Antibody Fv designs against a Nocardia DUF3558 domain-containing protein

Target, the Nocardia DUF3558 domain-containing protein: MPDDVITKIGFDPSTRKRGSDMIAEYSFLTCDFWNSNDETLQLDSGNISLDEDKQKYAGKFQSLSINGRDAIQVPQKTEADECAIDMRTKSGYFGVDIIVHTQGQLAGLKPCDHIVEAATALEPTIGKDN

Starting Fv, numbered sequentially along each chain: VH: DVQLQESGPSLVKPSQTLSLTCSVTGDATIFQVWSWIRKFPGNRLEYMGYVNYSDKTAYNPSLKSRISITRDTSKNQYYLDLNSVTTEDTATYYCANITGVYWGQGTLVTVSA VL: DIVLTQSPATLSVTPGNSVSLSCRASQSIDDYLHWYQQKSHESPRLLIKAADQLLSGIPSRFSGSGSGTDFTLSINSVETEDFGMYFCQQLVTVPLTFGGGTKLEIK

Here is the predicted structure of the unmutated complex.
Amino acid sequence: MPDDVITKIGFDPSTRKRGSDMIAEYSFLTCDFWNSNDETLQLDSGNISLDEDKQKYAGKFQSLSINGRDAIQVPQKTEADECAIDMRTKSGYFGVDIIVHTQGQLAGLKPCDHIVEAATALEPTIGKDN
Amino acid sequence: DVQLQESGPSLVKPSQTLSLTCSVTGDATIFQVWSWIRKFPGNRLEYMGYVNYSDKTAYNPSLKSRISITRDTSKNQYYLDLNSVTTEDTATYYCANITGVYWGQGTLVTVSA
Amino acid sequence: DIVLTQSPATLSVTPGNSVSLSCRASQSIDDYLHWYQQKSHESPRLLIKAADQLLSGIPSRFSGSGSGTDFTLSINSVETEDFGMYFCQQLVTVPLTFGGGTKLEIK
């Protein structure tokens, strides 16, 4: 992920931590970033199709398009104060998750407040043909 | 490399409105939460309030009838307006982010007849 | 408002000695406390977040401890550059109040 894209969406590239933890059986944390609002940006990839992901979150997601790419938004995906957008790829999906921690919550931040802007800025890094 | 700079008048008369600007430069983004804090003579710090990037505000209750914090995202600027000032509002005014990682250099405002 | 009481108000120390600064909260704030240093004519500088988490670039002679209502900033082997004001701040509820400060000065 280019540092300038991470900075543009409000996160600190110098806080980059390479993800090694399995988030779910089919999903892996690629990396995460923190910011001085006490928020975490998590980037993950899933190796099931977006259609299978939609089935998993049936009744809990909203469909949308990010730069013409098919996607879903999932409020409170796995944690309280989490919002995610999962974008379709050839091998599955690319996930953008924002988690708002205690100081961000104090500041009235909600995890879905700018998730669309974040996903929109990150979508080009997936590649046009993916 | 985020940089903050406060600007505005250094002298304000009682009963007027104190208006200050925080200009944010460097690799800064509009997705920030900015606070205003002031330091009185005698080294007492007072938290004044914040504005977040969804334009939600929270103010120190001691100031809530007099204070307004706003932003202009096209300029990446954040504003403090404090109405009906008295000599007790004489202080050095800082902008800072909500977790205290970034601070401006501060600007001294004197309220005097 | 949550009141933070810092003690002592002034602490005189010979460089090379170690000191501890106290911050006491009027109610539990868990570990949501920051420590700042402020030198004359400078902006506050964040040293410690969340009671005990040292910020990048801050010398390791600084450390923090405590939770609930009683918090301590420790400086091991004080250096001449450490003299100045120290403030604690709670980050639980607005107004995000500061303590009254401790002045660290040369003995």

All structures and outcomes here were computed, so they are predictions rather than assay results.

1. VH Thr29 was changed to Val and VH Phe31 to Leu, both in CDR-H1. Thr29 had touched target Gly10 and hydrogen-bonded to the Lys8 backbone. Phe31 had rested against target Ile9, His114 and Glu117, its backbone bonding to Asn37. Predicted binding was greatly weakened relative to the parent sequence, here the starting Fv. The variant could not be placed reliably. Losing the hydroxyl, the aromatic ring or both may have been responsible.

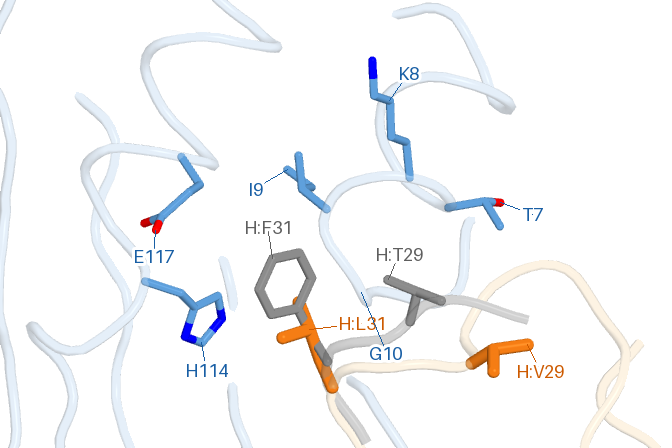
VH Thr29 to Val and Phe31 to Leu near target Lys8, Ile9, Gly10 and His114, with old side chains gray, new ones orange and target residues blue. Dashes in these pictures mark polar contacts in a single prediction; a bond that most other predictions lack is treated as absent in the text.

2. VH Tyr50 in CDR-H2 was changed to His and VL Thr93 in CDR-L3 to Asn. Tyr50 had lain against target Ala107 and hydrogen-bonded to the backbone of Leu106 and Ala107, while Thr93 had only grazed Leu106. Per the model, the pair probably impaired recognition severely, and no dependable pose emerged. A smaller, more polar ring may have suited this nonpolar patch poorly, though Asn93 could also have contributed.

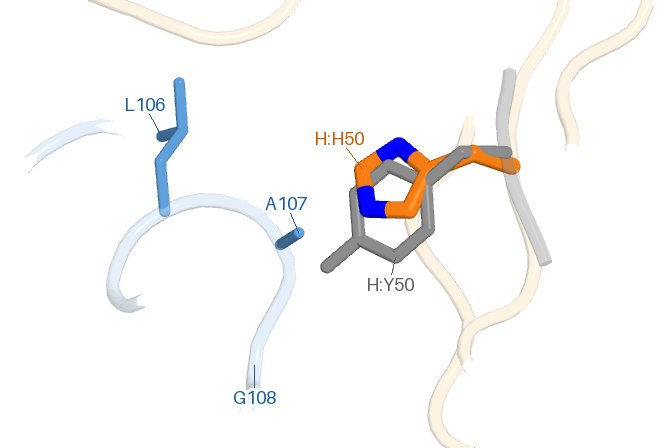
VH Tyr50 to His beside target Leu106, Ala107 and Gly108.

3. VH Phe31 was changed to Ser and VH Tyr53, in CDR-H2, to Lys. Both rings had touched target His114. Phe31 had also reached target Ile9 and Glu117, while Tyr53 had covered Leu109 and hydrogen-bonded to Glu39. This variant was predicted to bind far less tightly than the parent sequence, and its position was uncertain. Stripping both rings from around His114 probably cost packing that a lysine near the target's acidic residues could not replace.

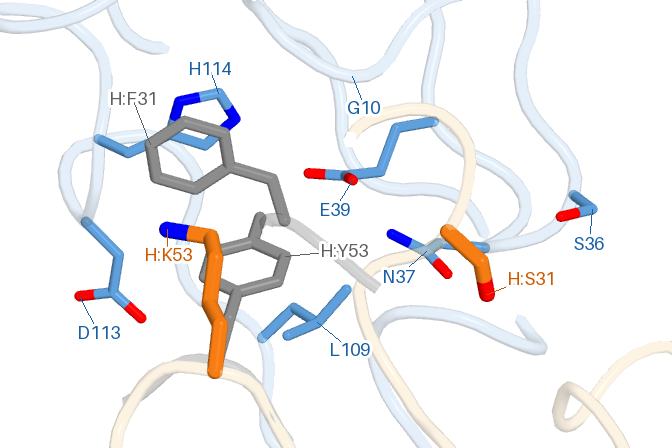
VH Phe31 to Ser and Tyr53 to Lys, laid onto the earlier design's pose, with target Glu39, Leu109 and His114.

4. VH Ala28 in CDR-H1, which had no steady contact with the target, was changed to Ser. Following this change, predicted binding was sharply reduced, and the model settled on no reliable arrangement. The contacts did not explain so large an effect from an added hydroxyl.

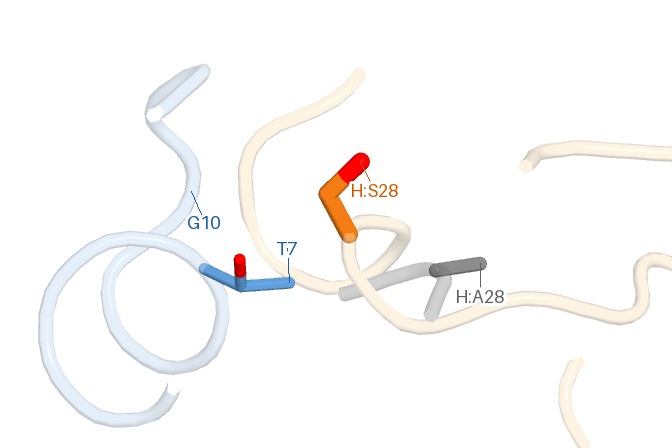
VH Ala28 to Ser with target Thr7 and Gly10.

5. VH Tyr50 was changed to Phe and VH Tyr53 to Gln. Tyr50 had hydrogen-bonded to the backbone of target Leu106 and Ala107, and Tyr53 had bonded to Glu39 while lying against Leu109 and His114. The modelled variant engaged the target less strongly than the parent sequence did, with no trustworthy pose. Phe50 kept a ring whereas Gln53 did not, making position 53 the likelier, though unproven, cause.

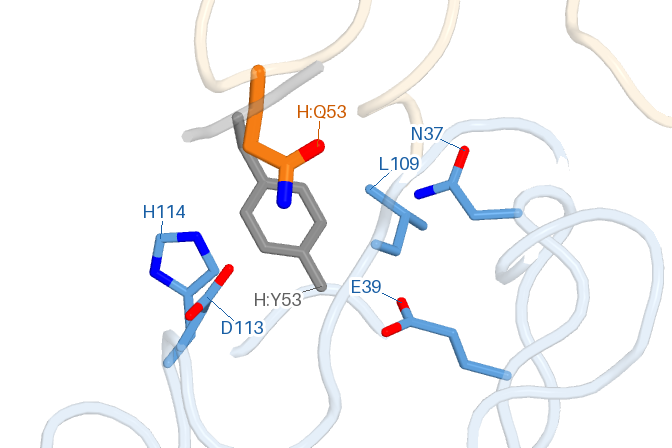
VH Tyr53 to Gln near target Glu39, Leu109 and His114.

6. VH Ile98 in CDR-H3, which had touched target Ala107, was changed to Phe. Owing to this change, the predicted complex strengthened greatly, and the variant became the parent sequence. Phe98 reached target Leu106 as well as Ala107. VH Tyr50 gained a hydrogen bond to the target Gly108 backbone, while VH Asn97 and Thr99 each lost one to target Ser36. The larger ring probably covered the nonpolar face of the target helix more fully, outweighing those polar losses.

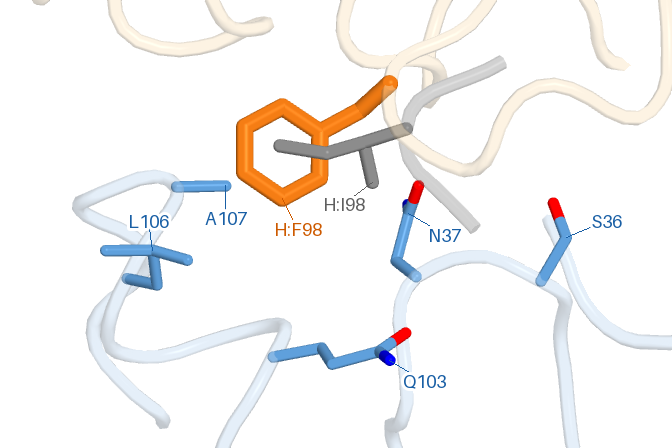
VH Ile98 to Phe with target Ser36, Gln103, Leu106 and Ala107.

7. VH Tyr53 was changed to Glu. The tyrosine had hydrogen-bonded to target Glu39 and leaned on Leu109 and His114. The computed call was much weaker binding than for the parent sequence, and the variant had no well-defined pose. Glutamate removed the ring and would have put a negative charge near target Glu39 and Asp113, so lost packing and repulsion were both plausible causes.

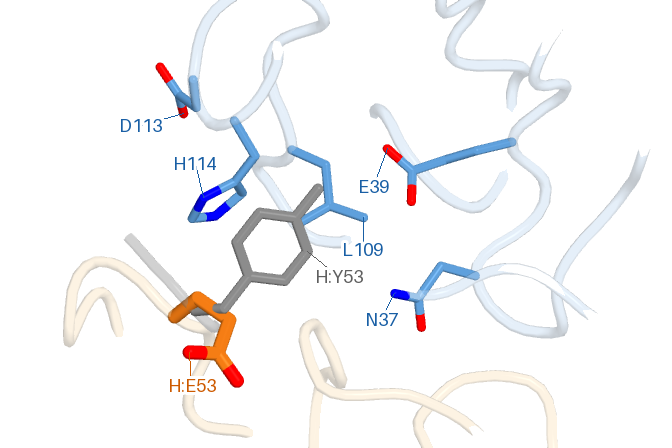
VH Tyr53 to Glu among target Glu39, Leu109, Asp113 and His114.

8. VH Ala28 was changed to Ser and VH Val101, in CDR-H3, to Thr. In the current parent sequence, Ala28 had touched target Thr7 and Val101 had made no lasting contact. According to the model, the pair probably enhanced recognition, and both changes were carried forward. Neither new residue touched the target steadily, so the contacts left the gain unexplained. Ser28 had fared very differently in step 4, without Phe98 or Thr101, suggesting that its effect depended on the surrounding sequence.

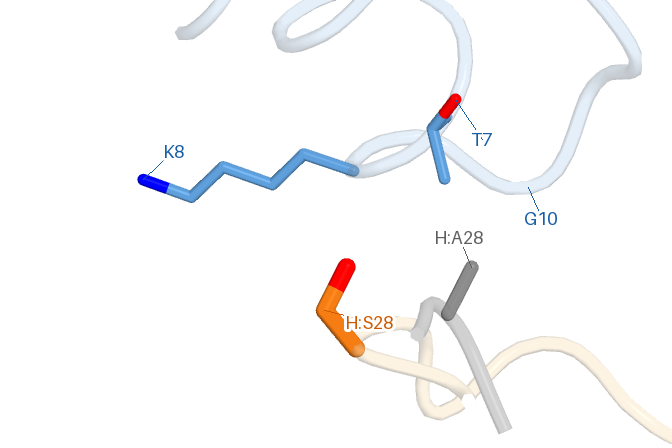
VH Ala28 to Ser with target Thr7, Lys8 and Gly10.

9. VH Tyr53 was changed to Val and VL Leu91, in CDR-L3, to Pro. Tyr53 had contacted target Glu39, Leu109 and His114. Leu91 had rested on target Gln103 and hydrogen-bonded to it through its own backbone. The variant was expected to bind much less tightly than the parent sequence and could not be positioned with confidence. Valine was probably too short to stand in for tyrosine, and proline, with its constrained backbone, may have distorted CDR-L3.

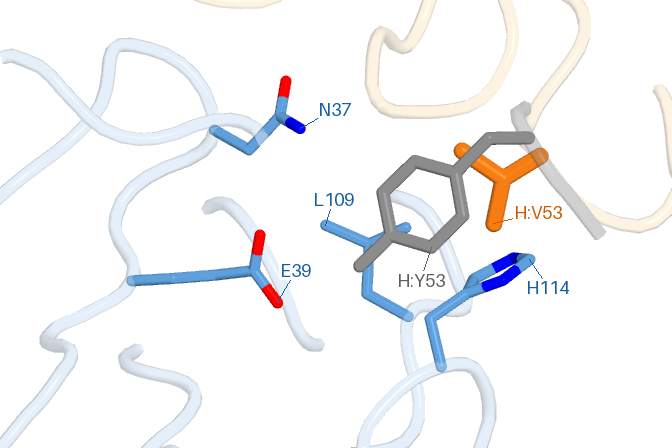
VH Tyr53 to Val near target Glu39, Leu109 and His114.

10. VH Ser54 in CDR-H2 was changed to Thr and VL Leu91 to Tyr. Ser54 had hydrogen-bonded to target Asp113, and Leu91 had made side-chain and backbone contacts with Gln103. After these changes, predicted binding was essentially unaltered, and the parent sequence was retained. Both new residues touched the same partners without the hydrogen bonds. VH Lys56 lost its salt bridge to target Asp113, and VH Asn52 its bond to the Gly108 backbone. New packing of VH Lys56, Phe98 and Thr99 against target Gly108, Gln103 and Asn37, respectively, may have compensated.

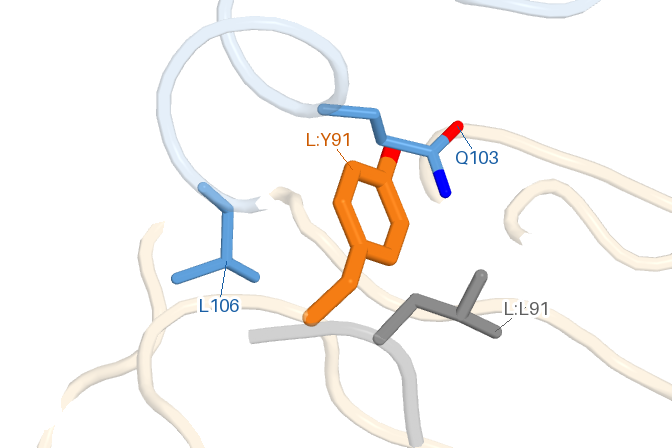
VL Leu91 to Tyr beside target Gln103 and Leu106.

11. VH Tyr53 was changed to His and VL Tyr32, in CDR-L1, to Asp. Tyr53 had spanned target Glu39, Leu109 and His114, and Tyr32 had covered Thr102 and Gln103. In the prediction, this variant engaged the target less strongly than the parent sequence. His53 still touched Leu109 and hydrogen-bonded to His114 but missed Glu39, while Asp32 only brushed Gln103. VH Asp27 gained contact with target Thr7, but the VH Lys56 salt bridge and the VL Leu91 backbone bond disappeared. Shorter reach at either changed position could have explained the decline.

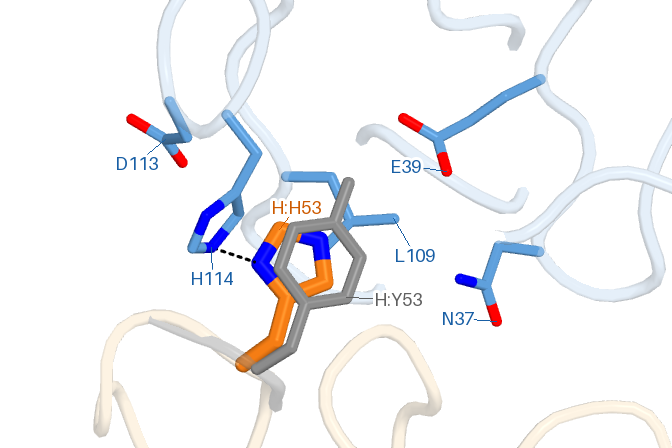
VH Tyr53 to His with target Glu39, Leu109, Asp113 and His114.

12. VH Ser28 was changed to Arg and VH Val33 to Trp, both in CDR-H1. Ser28 had made no steady contact, whereas Val33 had sat against target Ala107 and Leu109. With these changes, the computed complex weakened drastically and no credible pose remained. Tryptophan may have been too bulky for the space that valine filled, although an effect of Arg28 could not be excluded.

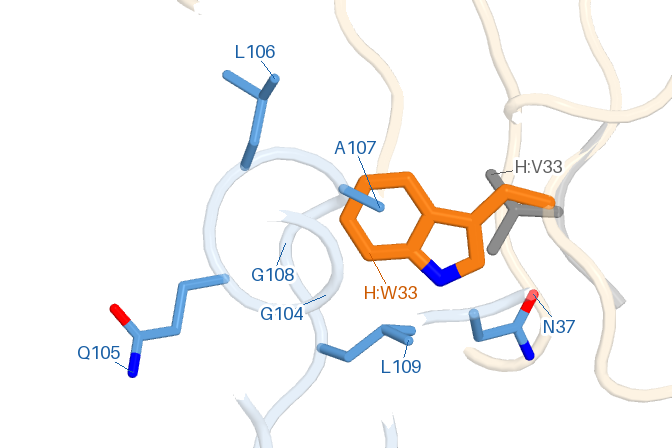
VH Val33 to Trp, laid onto the earlier design's pose, with target Ala107, Gly108 and Leu109.

13. VH Ala58 in CDR-H2 was changed to Tyr and VL Val94 in CDR-L3 to Leu. Ala58 had had no regular partner on the target, and Val94 had just grazed target Leu106. Predicted binding improved relative to the parent sequence, and both changes were kept. Leu94 made fuller contact with Leu106, while Tyr58 still had no steady contact. The longer nonpolar side chain at VL 94 was the likelier source of the gain, but it was not tested alone.

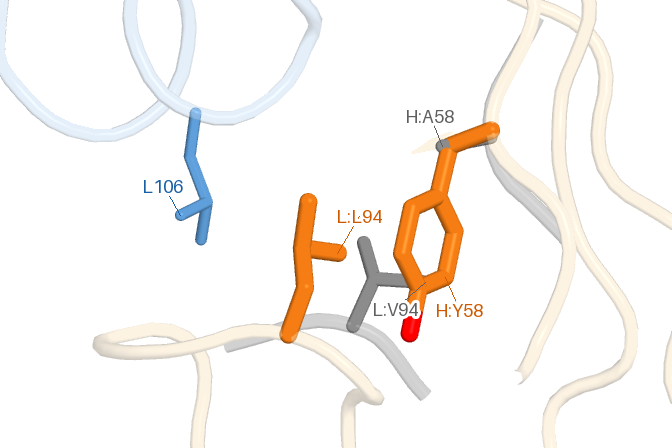
VL Val94 to Leu and VH Ala58 to Tyr with target Leu106.

14. VH Ser54 was changed to Ala and VL Tyr32 to Phe. Ser54 had hydrogen-bonded to target Asp113, and Tyr32 had bonded to Thr102 while lying across Thr102 and Gln103. Per the model, the pair probably left recognition intact, and the parent sequence stood. Ala54 made only faint contact with Asp113, and Phe32 kept the ring's packing. Both hydroxyls therefore appeared dispensable.

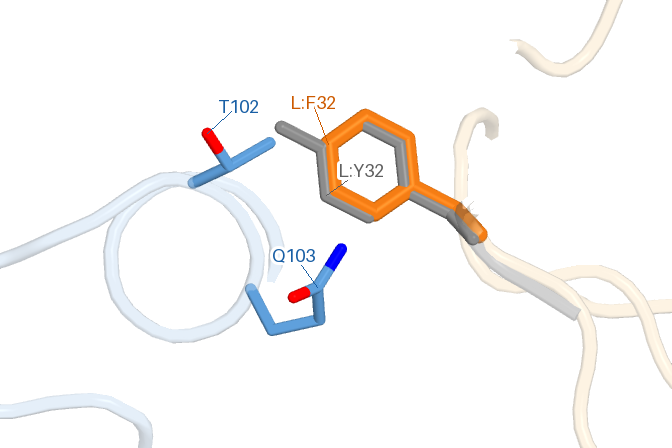
VL Tyr32 to Phe beside target Thr102 and Gln103.

15. VH Tyr50 was changed to Phe. The tyrosine had rested against target Ala107 and hydrogen-bonded to the backbone of Leu106, Ala107 and Gly108. The variant was predicted to bind about as tightly as the parent sequence and was not adopted. Phe50 lost those bonds but stayed against Ala107, suggesting that the ring mattered more than its hydroxyl. This also pointed toward Gln53 as the cause in step 5, although the parent sequence had differed there.

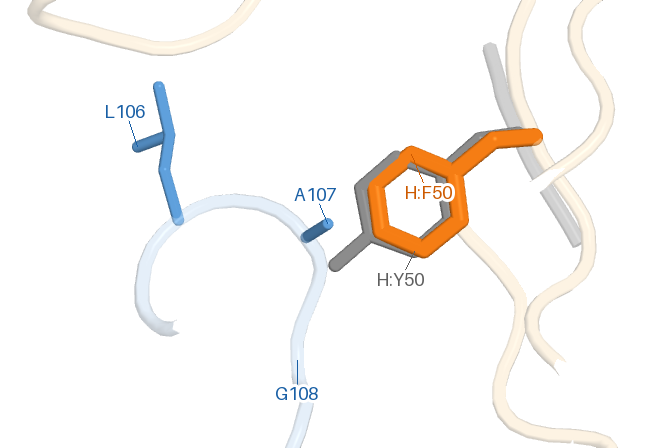
VH Tyr50 to Phe with target Leu106, Ala107 and Gly108.

16. VH Ser54, which had hydrogen-bonded to target Asp113, was changed to Leu. Following the change, modelled binding was reduced, and the parent sequence remained. Leu54 lay against Asp113, and VH Asn52 lost its bond to the target Gly108 backbone. Since variants carrying Ala or Thr here had held level without bonding to Asp113, the likely problem was a bulky nonpolar group crowding a charged carboxylate.

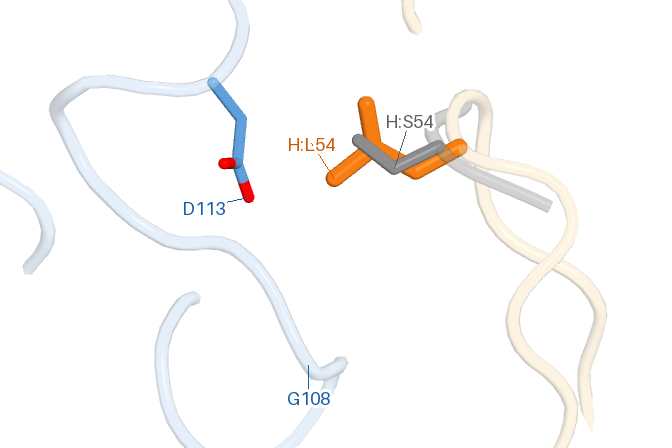
VH Ser54 to Leu near target Gly108 and Asp113.

17. VH Phe31 was changed to Leu and VH Thr99, in CDR-H3, to Val. Phe31 had touched target Ile9, Gly10 and His114, and Thr99 had hydrogen-bonded to the Ser36 backbone. The variant was predicted to engage the target less strongly than the parent sequence and was set aside. Leu31 kept Gly10, His114 and the backbone bond to Asn37 but lost Ile9, and Val99 touched Ser36 without bonding. VH Thr29 also lost contact with target Gly10, and VH Tyr53 its packing against His114. Looser packing, the missing hydroxyl or both may have been the cause.

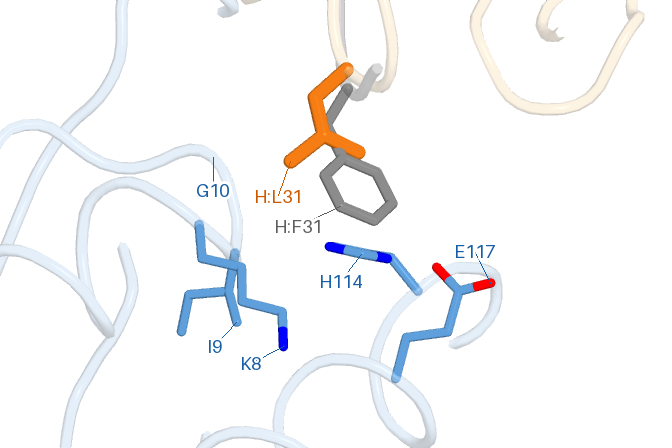
VH Phe31 to Leu among target Ile9, Gly10, His114 and Glu117.

The best design came from step 13 and carried VH Ser28, Tyr58, Phe98 and Thr101 with VL Leu94. It had a confidently modelled interface and was predicted to bind far better than the starting Fv.

Final sequence: VH: DVQLQESGPSLVKPSQTLSLTCSVTGDSTIFQVWSWIRKFPGNRLEYMGYVNYSDKTYYNPSLKSRISITRDTSKNQYYLDLNSVTTEDTATYYCANFTGTYWGQGTLVTVSA VL: DIVLTQSPATLSVTPGNSVSLSCRASQSIDDYLHWYQQKSHESPRLLIKAADQLLSGIPSRFSGSGSGTDFTLSINSVETEDFGMYFCQQLVTLPLTFGGGTKLEIK

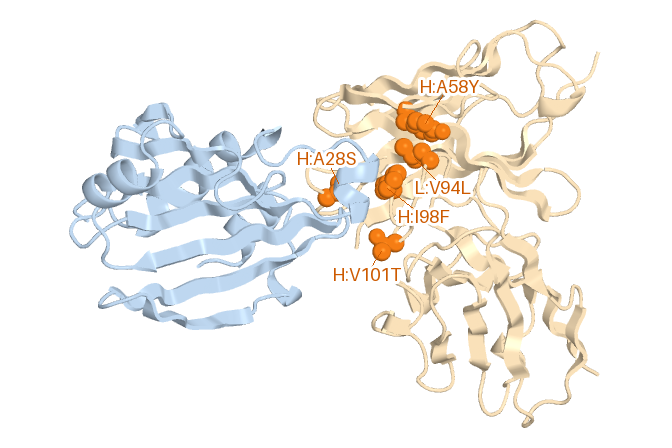
The whole final complex, with the target pale blue, the binder pale orange and side chains that differ from the start as orange spheres.

The predictions favored nonpolar coverage of target Leu106, Ala107 and Leu109. Phe at VH 98 gave the only gain traced to a single change. Around it, the favored residues were Leu at VL 94, Tyr or Phe at VH 50 and a compact Val at VH 33. Target His114 was best flanked by VH Phe31 and Tyr53, the latter also reaching Glu39. Every variant replacing either ring fared worse, though only Glu53 was tested alone. Target Thr102 and Gln103 suited an aromatic residue at VL 32, and Asp113 suited a small one at VH 54, with VH Lys56 supplying a salt bridge.

The hydroxyls at VH 50, VH 54 and VL 32 appeared optional. The predictions argued against Glu at VH 53 and Leu at VH 54 and, on the less certain evidence of paired changes, against Trp at VH 33, His at VH 50, Asp at VL 32 and Pro at VL 91.